# Designing a minibinder for a Clostridium HugZ family protein

Target, a HugZ family protein from Clostridium: MENLIKNNKTLIISSLDKENNAKISYSPFVYMNNKLYIYISKVAEHYNNILNNGNISVMIIEDEKDAKVTFARNRVSFTGKATRIEDDEEIFSEFSKKQGENIMNMLRKMDFNIFEIVIEKGRYVEGFGKAFDIRNENNELILEHVKLDKNHSN

Starting binder: MTARERRREVRQFARIARRTRNPRLRLVAEQAIRLLRDPGVPGEEFVMKMRILLAEGDFVISADVRAVQRILRDAERRARRRRRRRQ

Backbone model:
Amino acid sequence: MENLIKNNKTLIISSLDKENNAKISYSPFVYMNNKLYIYISKVAEHYNNILNNGNISVMIIEDEKDAKVTFARNRVSFTGKATRIEDDEEIFSEFSKKQGENIMNMLRKMDFNIFEIVIEKGRYVEGFGKAFDIRNENNELILEHVKLDKNHSN
Amino acid sequence: MTARERRREVRQFARIARRTRNPRLRLVAEQAIRLLRDPGVPGEEFVMKMRILLAEGDFVISADVRAVQRILRDAERRARRRRRRRQ
Repeated sequence: MENLIKNNKTLIISSLDKENNAKISYSPFVYMNNKLYIYISKVAEHYNNILNNGNISVMIIEDEKDAKVTFARNRVSFTGKATRIEDDEEIFSEFSKKQGENIMNMLRKMDFNIFEIVIEKGRYVEGFGKAFDIRNENNELILEHVKLDKNHSN
Repeated sequence: MTARERRREVRQFARIARRTRNPRLRLVAEQAIRLLRDPGVPGEEFVMKMRILLAEGDFVISADVRAVQRILRDAERRARRRRRRRQ
């Protein structure tokens, strides 16, 4: 899971609009202190969707070009609660390390805000048959190995 | 960018902000005005920041969106001409 998070600079977001239509978007992110942080422009639809309904899911997935088999791409999904927070210099420093100082300094001078995602649960899958359920206990993510059935034909 | 160019473009974006029925495009126009009124923001930086906001907005094409795009194309051409003269 750590390599998947380290090797990806953006995550995919599933959110609901005011009419409860599912919407897909993406954002730069950082992972720190067992939480995710995303950086969202006020001009984007998903800003308002997430602000009005913070119950979201996110996914970080291996690029297709790096996958040995497209049906076995390494991936993690999380369900959680997103909340807009005030700017925080420690979080912004982590964004700068991951995304680049020049781009992040430019974005923070525009109408972008940090959203904090408190993870409620998740699932990490690596290759075939290697899966983990993720739960949050007292701001600690617990990975529990799940045994996948590899023999479906019998 | 000259002070005259900034004042002209502020008026153009102010008109867009008043007439648009899209509150997200209004935010884009208002951000443009703030950047144009900051003398520390050169034209190339203004264009780059505005193109990022337009991409984030993912707007349906309209007359107002096209007007924003036209203003940015003109500003970019002027910035490129000034850059060439310095080289």

All structures and binding effects described here are predicted by computation, and none has been measured.

## Serine in place of Leu27, valine in place of Gln31

This variant underperforms the starting design in silico. Both changes lie in the binder's second helix. Leu27 rests against the target's Lys42, a contact the shorter serine gives up. Val31 sits closer to the target's Met110 and Asp111 than the glutamine does, and the binder's Arg34 gains a hydrogen bond to the backbone of target Lys109, but these gains apparently fall short.

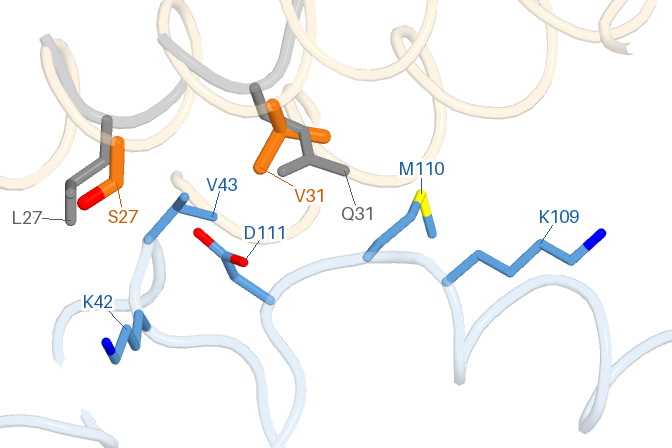
Ser27 and Val31 near target Lys42, Val43, Met110 and Asp111, with old side chains gray, new ones orange and target residues blue. Throughout, dashed lines are the polar contacts of just the one model drawn; the text counts only contacts that most of the models share.

## Valine in place of Leu53, leucine in place of Gly57

The pair is expected to hurt badly, and no reliable bound arrangement emerges. In the third helix, Leu53 covers the target's Val43 and Met110, while Gly57 just grazes target Val43 and Ala44. Valine may be too short for the first site, or leucine too bulky for the second.

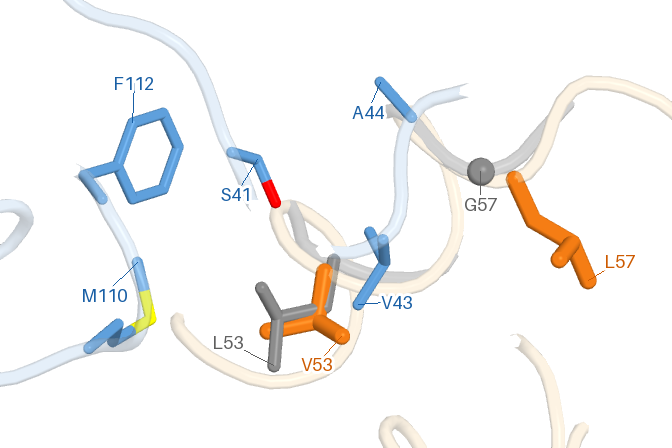
Val53 and Leu57, laid onto the earlier design's pose, beside target Val43, Ala44 and Met110.

## Tyrosine in place of Arg24, phenylalanine in place of Met48

By the score, this variant is far inferior, and its placement is uncertain. Arg24, in the second helix, hydrogen-bonds to the backbone of target Val43 and lies against target Val43 and Glu45. Met48, in the third, meets the target's Met106. Rigid rings may fit poorly where these flexible chains sit.

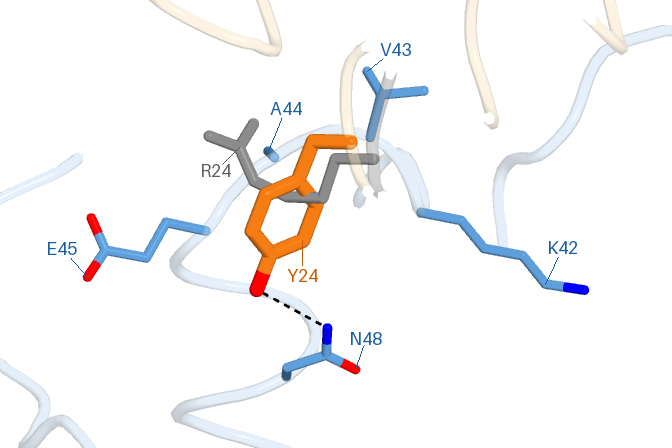
Tyr24 beside target Lys42, Val43 and Glu45.

## Alanine in place of Gly57, threonine in place of Phe59

The variant underperforms in silico. Ala57 touches the target's Val43, but Thr59, in the following loop, loses the phenylalanine's faint contact with it. The binder also loses Arg24's backbone hydrogen bond and Leu27's contact with target Lys42, suggesting that even modest changes here can shift the second helix.

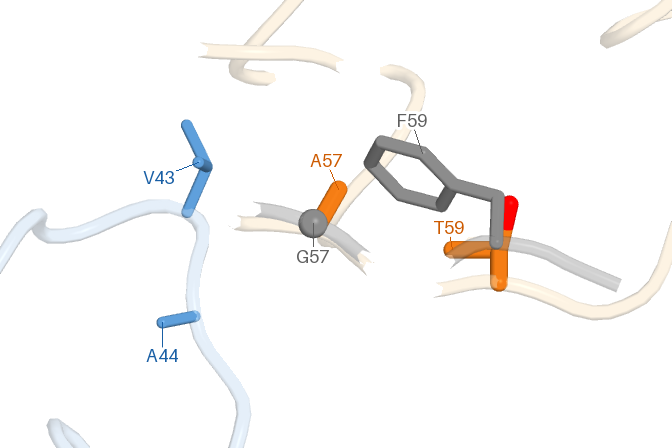
Ala57 and Thr59 near target Val43 and Ala44.

## Tyrosine in place of Arg24, phenylalanine in place of Val28

These changes are expected to hurt severely, and the binder finds no convincing position. Both original residues contact the target's Val43 from the second helix, where the rings may cause crowding. Tyr24 recurs from an earlier poor variant, which makes it suspect, though it is never tested alone.

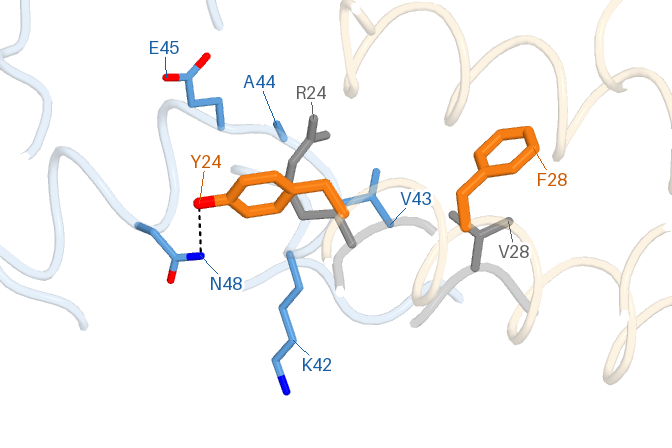
Tyr24 and Phe28 near target Lys42, Val43 and Glu45.

## Alanine in place of Glu44, methionine in place of Lys49

This variant outperforms the starting design by a wide margin in silico and becomes the current lead. Position 44, in the third helix, makes no lasting target contact with either side chain. Nearby, Met49 keeps the lysine's contacts with target Met106 and Met110 and adds target Lys109. An uncharged, flexible chain plausibly suits this oily patch and avoids repelling Lys109, although Ala44 may also contribute. The binder's Gln31 now settles against target Met110 and Asp111, hydrogen-bonding to the latter's backbone.

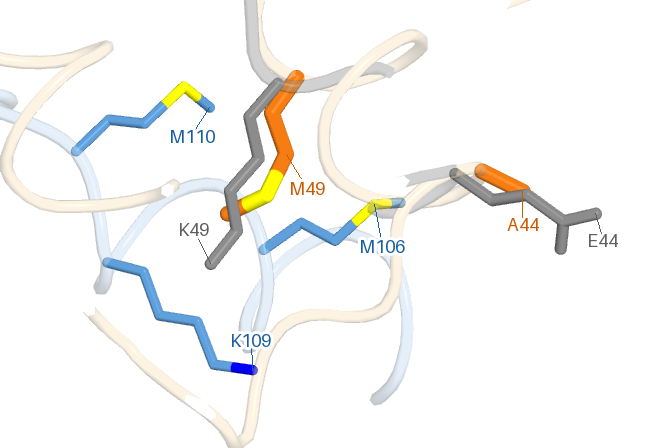
Ala44 and Met49 with target Met106, Lys109 and Met110.

## Isoleucine in place of Met49, tryptophan in place of Phe59

The result is inferior to the current lead by the score. Branched Ile49 keeps the target's methionines but no longer reaches its Lys109. Trp59 leans on target Val43, while the binder's Leu53 trades that residue for target Phe112. Binder Asp58 also approaches the target's Glu45, a potentially repulsive pairing.

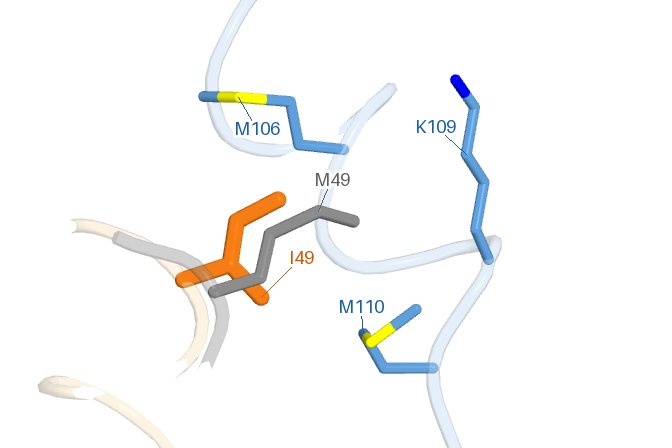
Ile49 beside target Met106, Lys109 and Met110.

## Aspartate in place of Asn22, leucine in place of Met49

This combination is expected to hurt. Loop position 22 stays clear of the target before and after. Leu49, like isoleucine, retains target Met106 and Met110 but loses Lys109, hinting that methionine's reach matters beyond its hydrophobicity.

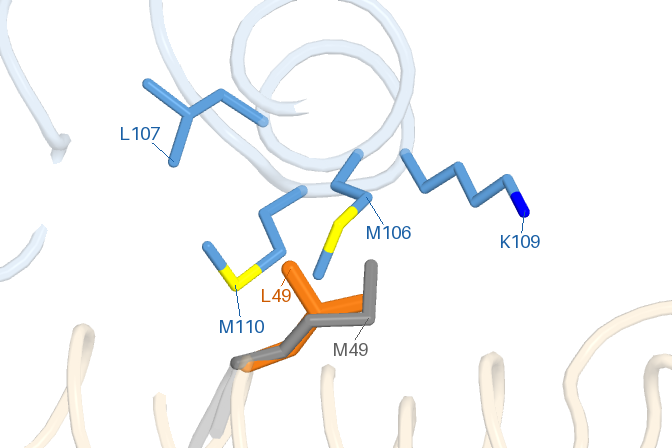
Leu49 among target Met106, Leu107, Lys109 and Met110.

## Phenylalanine in place of Leu35, leucine in place of Met49

In silico, the variant underperforms the current lead. Phe35, in the second helix, presses on the target's Lys109 and Met110, which Leu35 only skims. However, Leu49 again misses Lys109, binder Gln31 draws back from target Met110 and Asp111, and binder Glu45 leaves target Met106. The ring seems not to compensate.

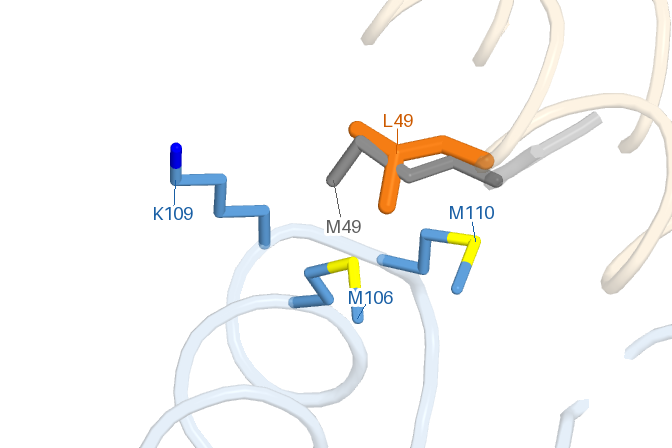
Leu49 facing target Met106, Lys109 and Met110.

## Threonine in place of Pro42, glutamine in place of Ile61

This variant is superior by the score and takes over as the current lead, keeping Ala44 and Met49. The contacts do not explain why, since neither loop position engages the target before or after. Indeed, binder Glu45 loses its contact with target Met106 and its salt bridge to target Lys109, and Met49 also slips off Lys109. An effect on the binder's own conformation is possible.

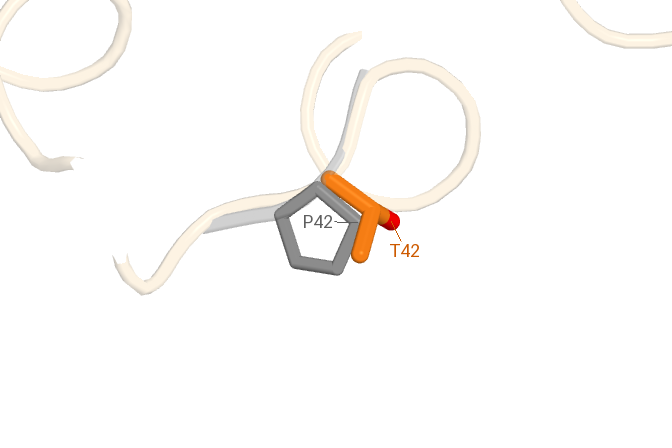
Thr42, with no target residue close enough to be drawn.

## Tyrosine in place of Gln31, Glu56 and Gly57, tryptophan in place of Asp38

Together these changes are expected to hurt greatly, and no dependable complex is predicted. Gln31 hydrogen-bonds to the backbone of target Asp111, and loop residue Asp38 lies near target Lys109. Glu56 meets target Ser41 and Phe112, with Gly57 close to target Val43. So much aromatic bulk probably overfills the interface, but no single change can be blamed.

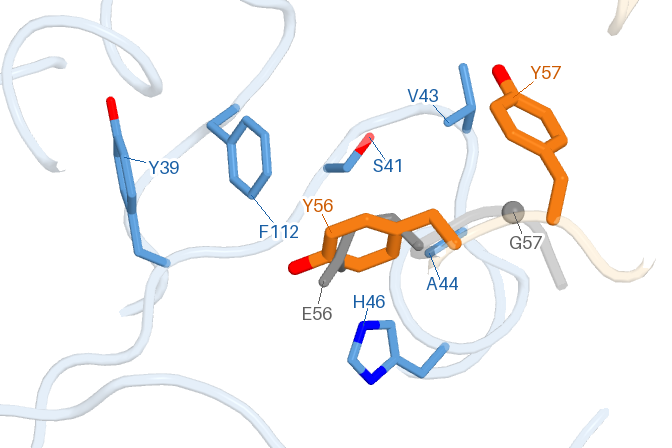
Tyr56 and Tyr57 near target Ser41, Val43, Ala44 and Phe112.

## Glutamine in place of Glu45, leucine in place of Met48, valine in place of Met50, alanine in place of Arg86

The variant outperforms the current lead in silico and replaces it, so all these changes carry forward. In the third helix, Gln45 contacts the target's Met106, which the glutamate had left, and Leu48 preserves Met48's contact there. Position 50 and fourth-helix position 86 remain away from the target. The binder's Leu35 gains target Met110, and Met49 regains target Lys109. Fuller coverage of this nonpolar patch is a plausible cause, though the credit cannot be divided.

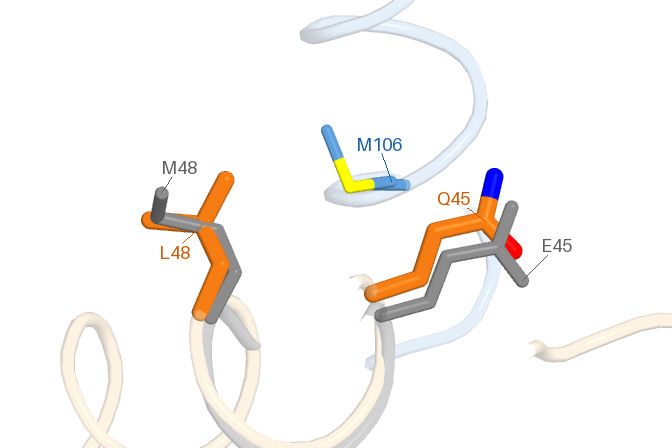
Gln45 and Leu48 beside target Met106.

## Leucine in place of Met49, threonine in place of Ser62

By the score, this pair is far inferior. Loop position 62 has no stable target contact in either form, and Leu49 once more loses the target's Lys109. Leucine's repeated poor showing points toward methionine here, though that lost contact alone hardly explains so large a drop.

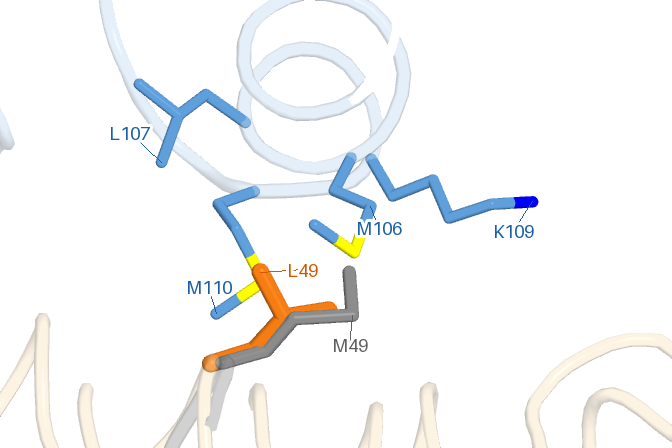
Leu49 near target Met106, Leu107, Lys109 and Met110.

## Proline in place of Leu27, aspartate in place of Arg34

These second-helix changes are expected to hurt. Pro27 contacts the target's Val43 instead of Lys42 and may distort the helix. Asp34 forfeits the salt bridge to target Asp111, a natural partner for arginine. Binder Arg24 also stops resting on Val43, although Glu56 gains target Phe112.

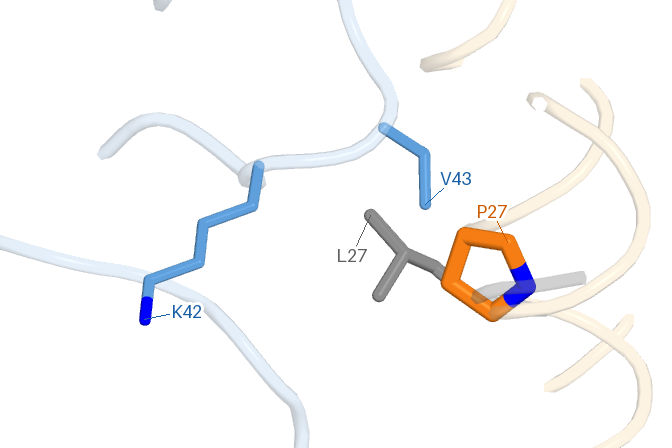
Pro27 beside target Lys42 and Val43.

## Glutamate in place of Leu27, arginine in place of Glu56

This variant underperforms in silico. Glu27 keeps target Lys42 and adds Val43, but brings a negative charge near the target's Asp111. Arg56 leaves target Ser41 to lie against target Tyr26, hydrogen-bonding to it, backbone included. Charge repulsion or the lost Ser41 contact may outweigh those new bonds.

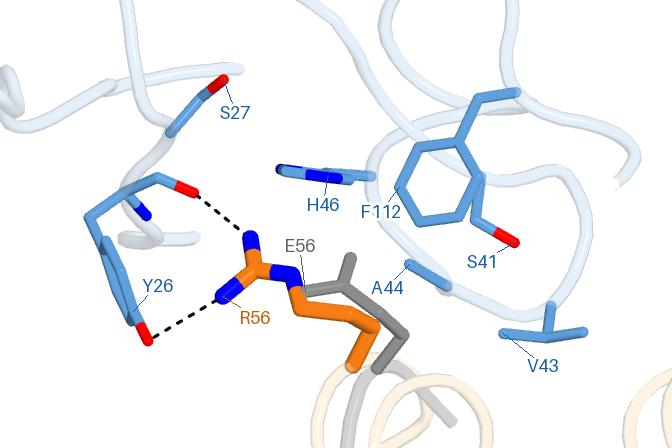
Arg56 near target Tyr26, Ser41 and Phe112.

## Methionine in place of Gln45 and Gly57, phenylalanine in place of Ile52, glutamine in place of Leu53

The outcome is far inferior by the score, despite new contacts along the third helix. Phe52 extends from target Leu107 to Met110 and Phe112. Gln53 keeps target Met110, adds Val43 and hydrogen-bonds to target Ser41, while Met57 also reaches Val43. Yet Met45 loses target Met106, Arg24 its backbone hydrogen bond, Leu27 target Lys42, and Leu35 target Met110. The added bulk may displace the second helix, and polar glutamine may suit these oily surroundings poorly.

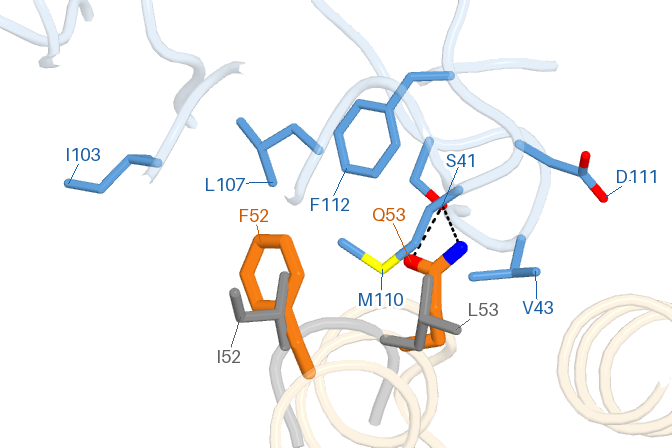
Phe52 and Gln53 among target Ser41, Val43, Leu107, Met110 and Phe112.

## Proline in place of Ala3, alanine in place of Arg15 and Leu36, valine in place of Ile33

This variant is about level in silico, and the current lead stays. None of these positions in the first and second helices holds a target contact before or after, which fits the neutral result. Binder Arg24 eases off target Val43 without evident cost.

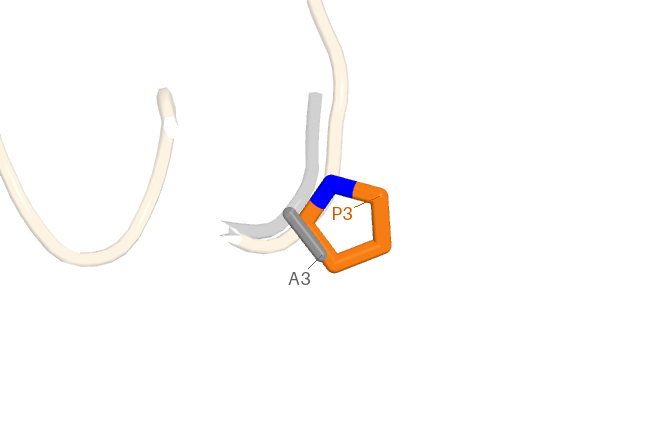
Pro3, with no target residue near enough to be drawn.

## The final design and what the target favors

The best design carries Thr42, Ala44, Gln45, Leu48, Met49, Val50, Gln61 and Ala86. It far outperforms the starting design in silico, with a confidently predicted interface.

Final binder: MTARERRREVRQFARIARRTRNPRLRLVAEQAIRLLRDPGVTGAQFVLMVRILLAEGDFVQSADVRAVQRILRDAERRARRRRRRAQ

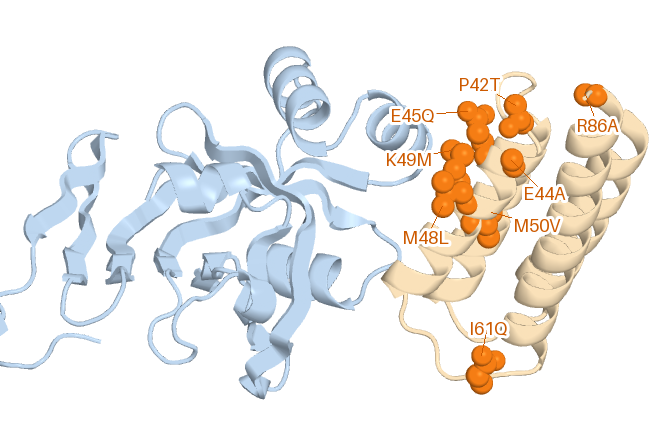
The final complex, with the target pale blue, the binder pale orange and side chains that differ from the start as orange spheres.

The predictions favor moderately sized nonpolar side chains over the target's Met106, Leu107 and Met110, supplied by binder Leu35, Leu48, Met49, Ile52 and Leu53, with Gln45 alongside. Flexible methionine appears preferable at position 49, where it also reaches target Lys109. Binder Leu27, Val28 and Phe59 cover the target's Lys42 and Val43, and Glu56 rests on its Ser41.

Polar anchors complete the modelled interface. Binder Arg24 and Gln31 hydrogen-bond to the backbones of target Val43 and Asp111, respectively, while Arg34 forms a salt bridge with target Asp111 and Asp38 with target Lys109.

The predictions disfavor any side chain tried in place of the binder's Gly57, aromatic rings at positions 24 and 28, leucine or isoleucine at 49, and acidic residues near the target's Asp111. Because every variant combines changes, these remain inferences, but added contacts repeatedly fail to help when existing anchors are lost.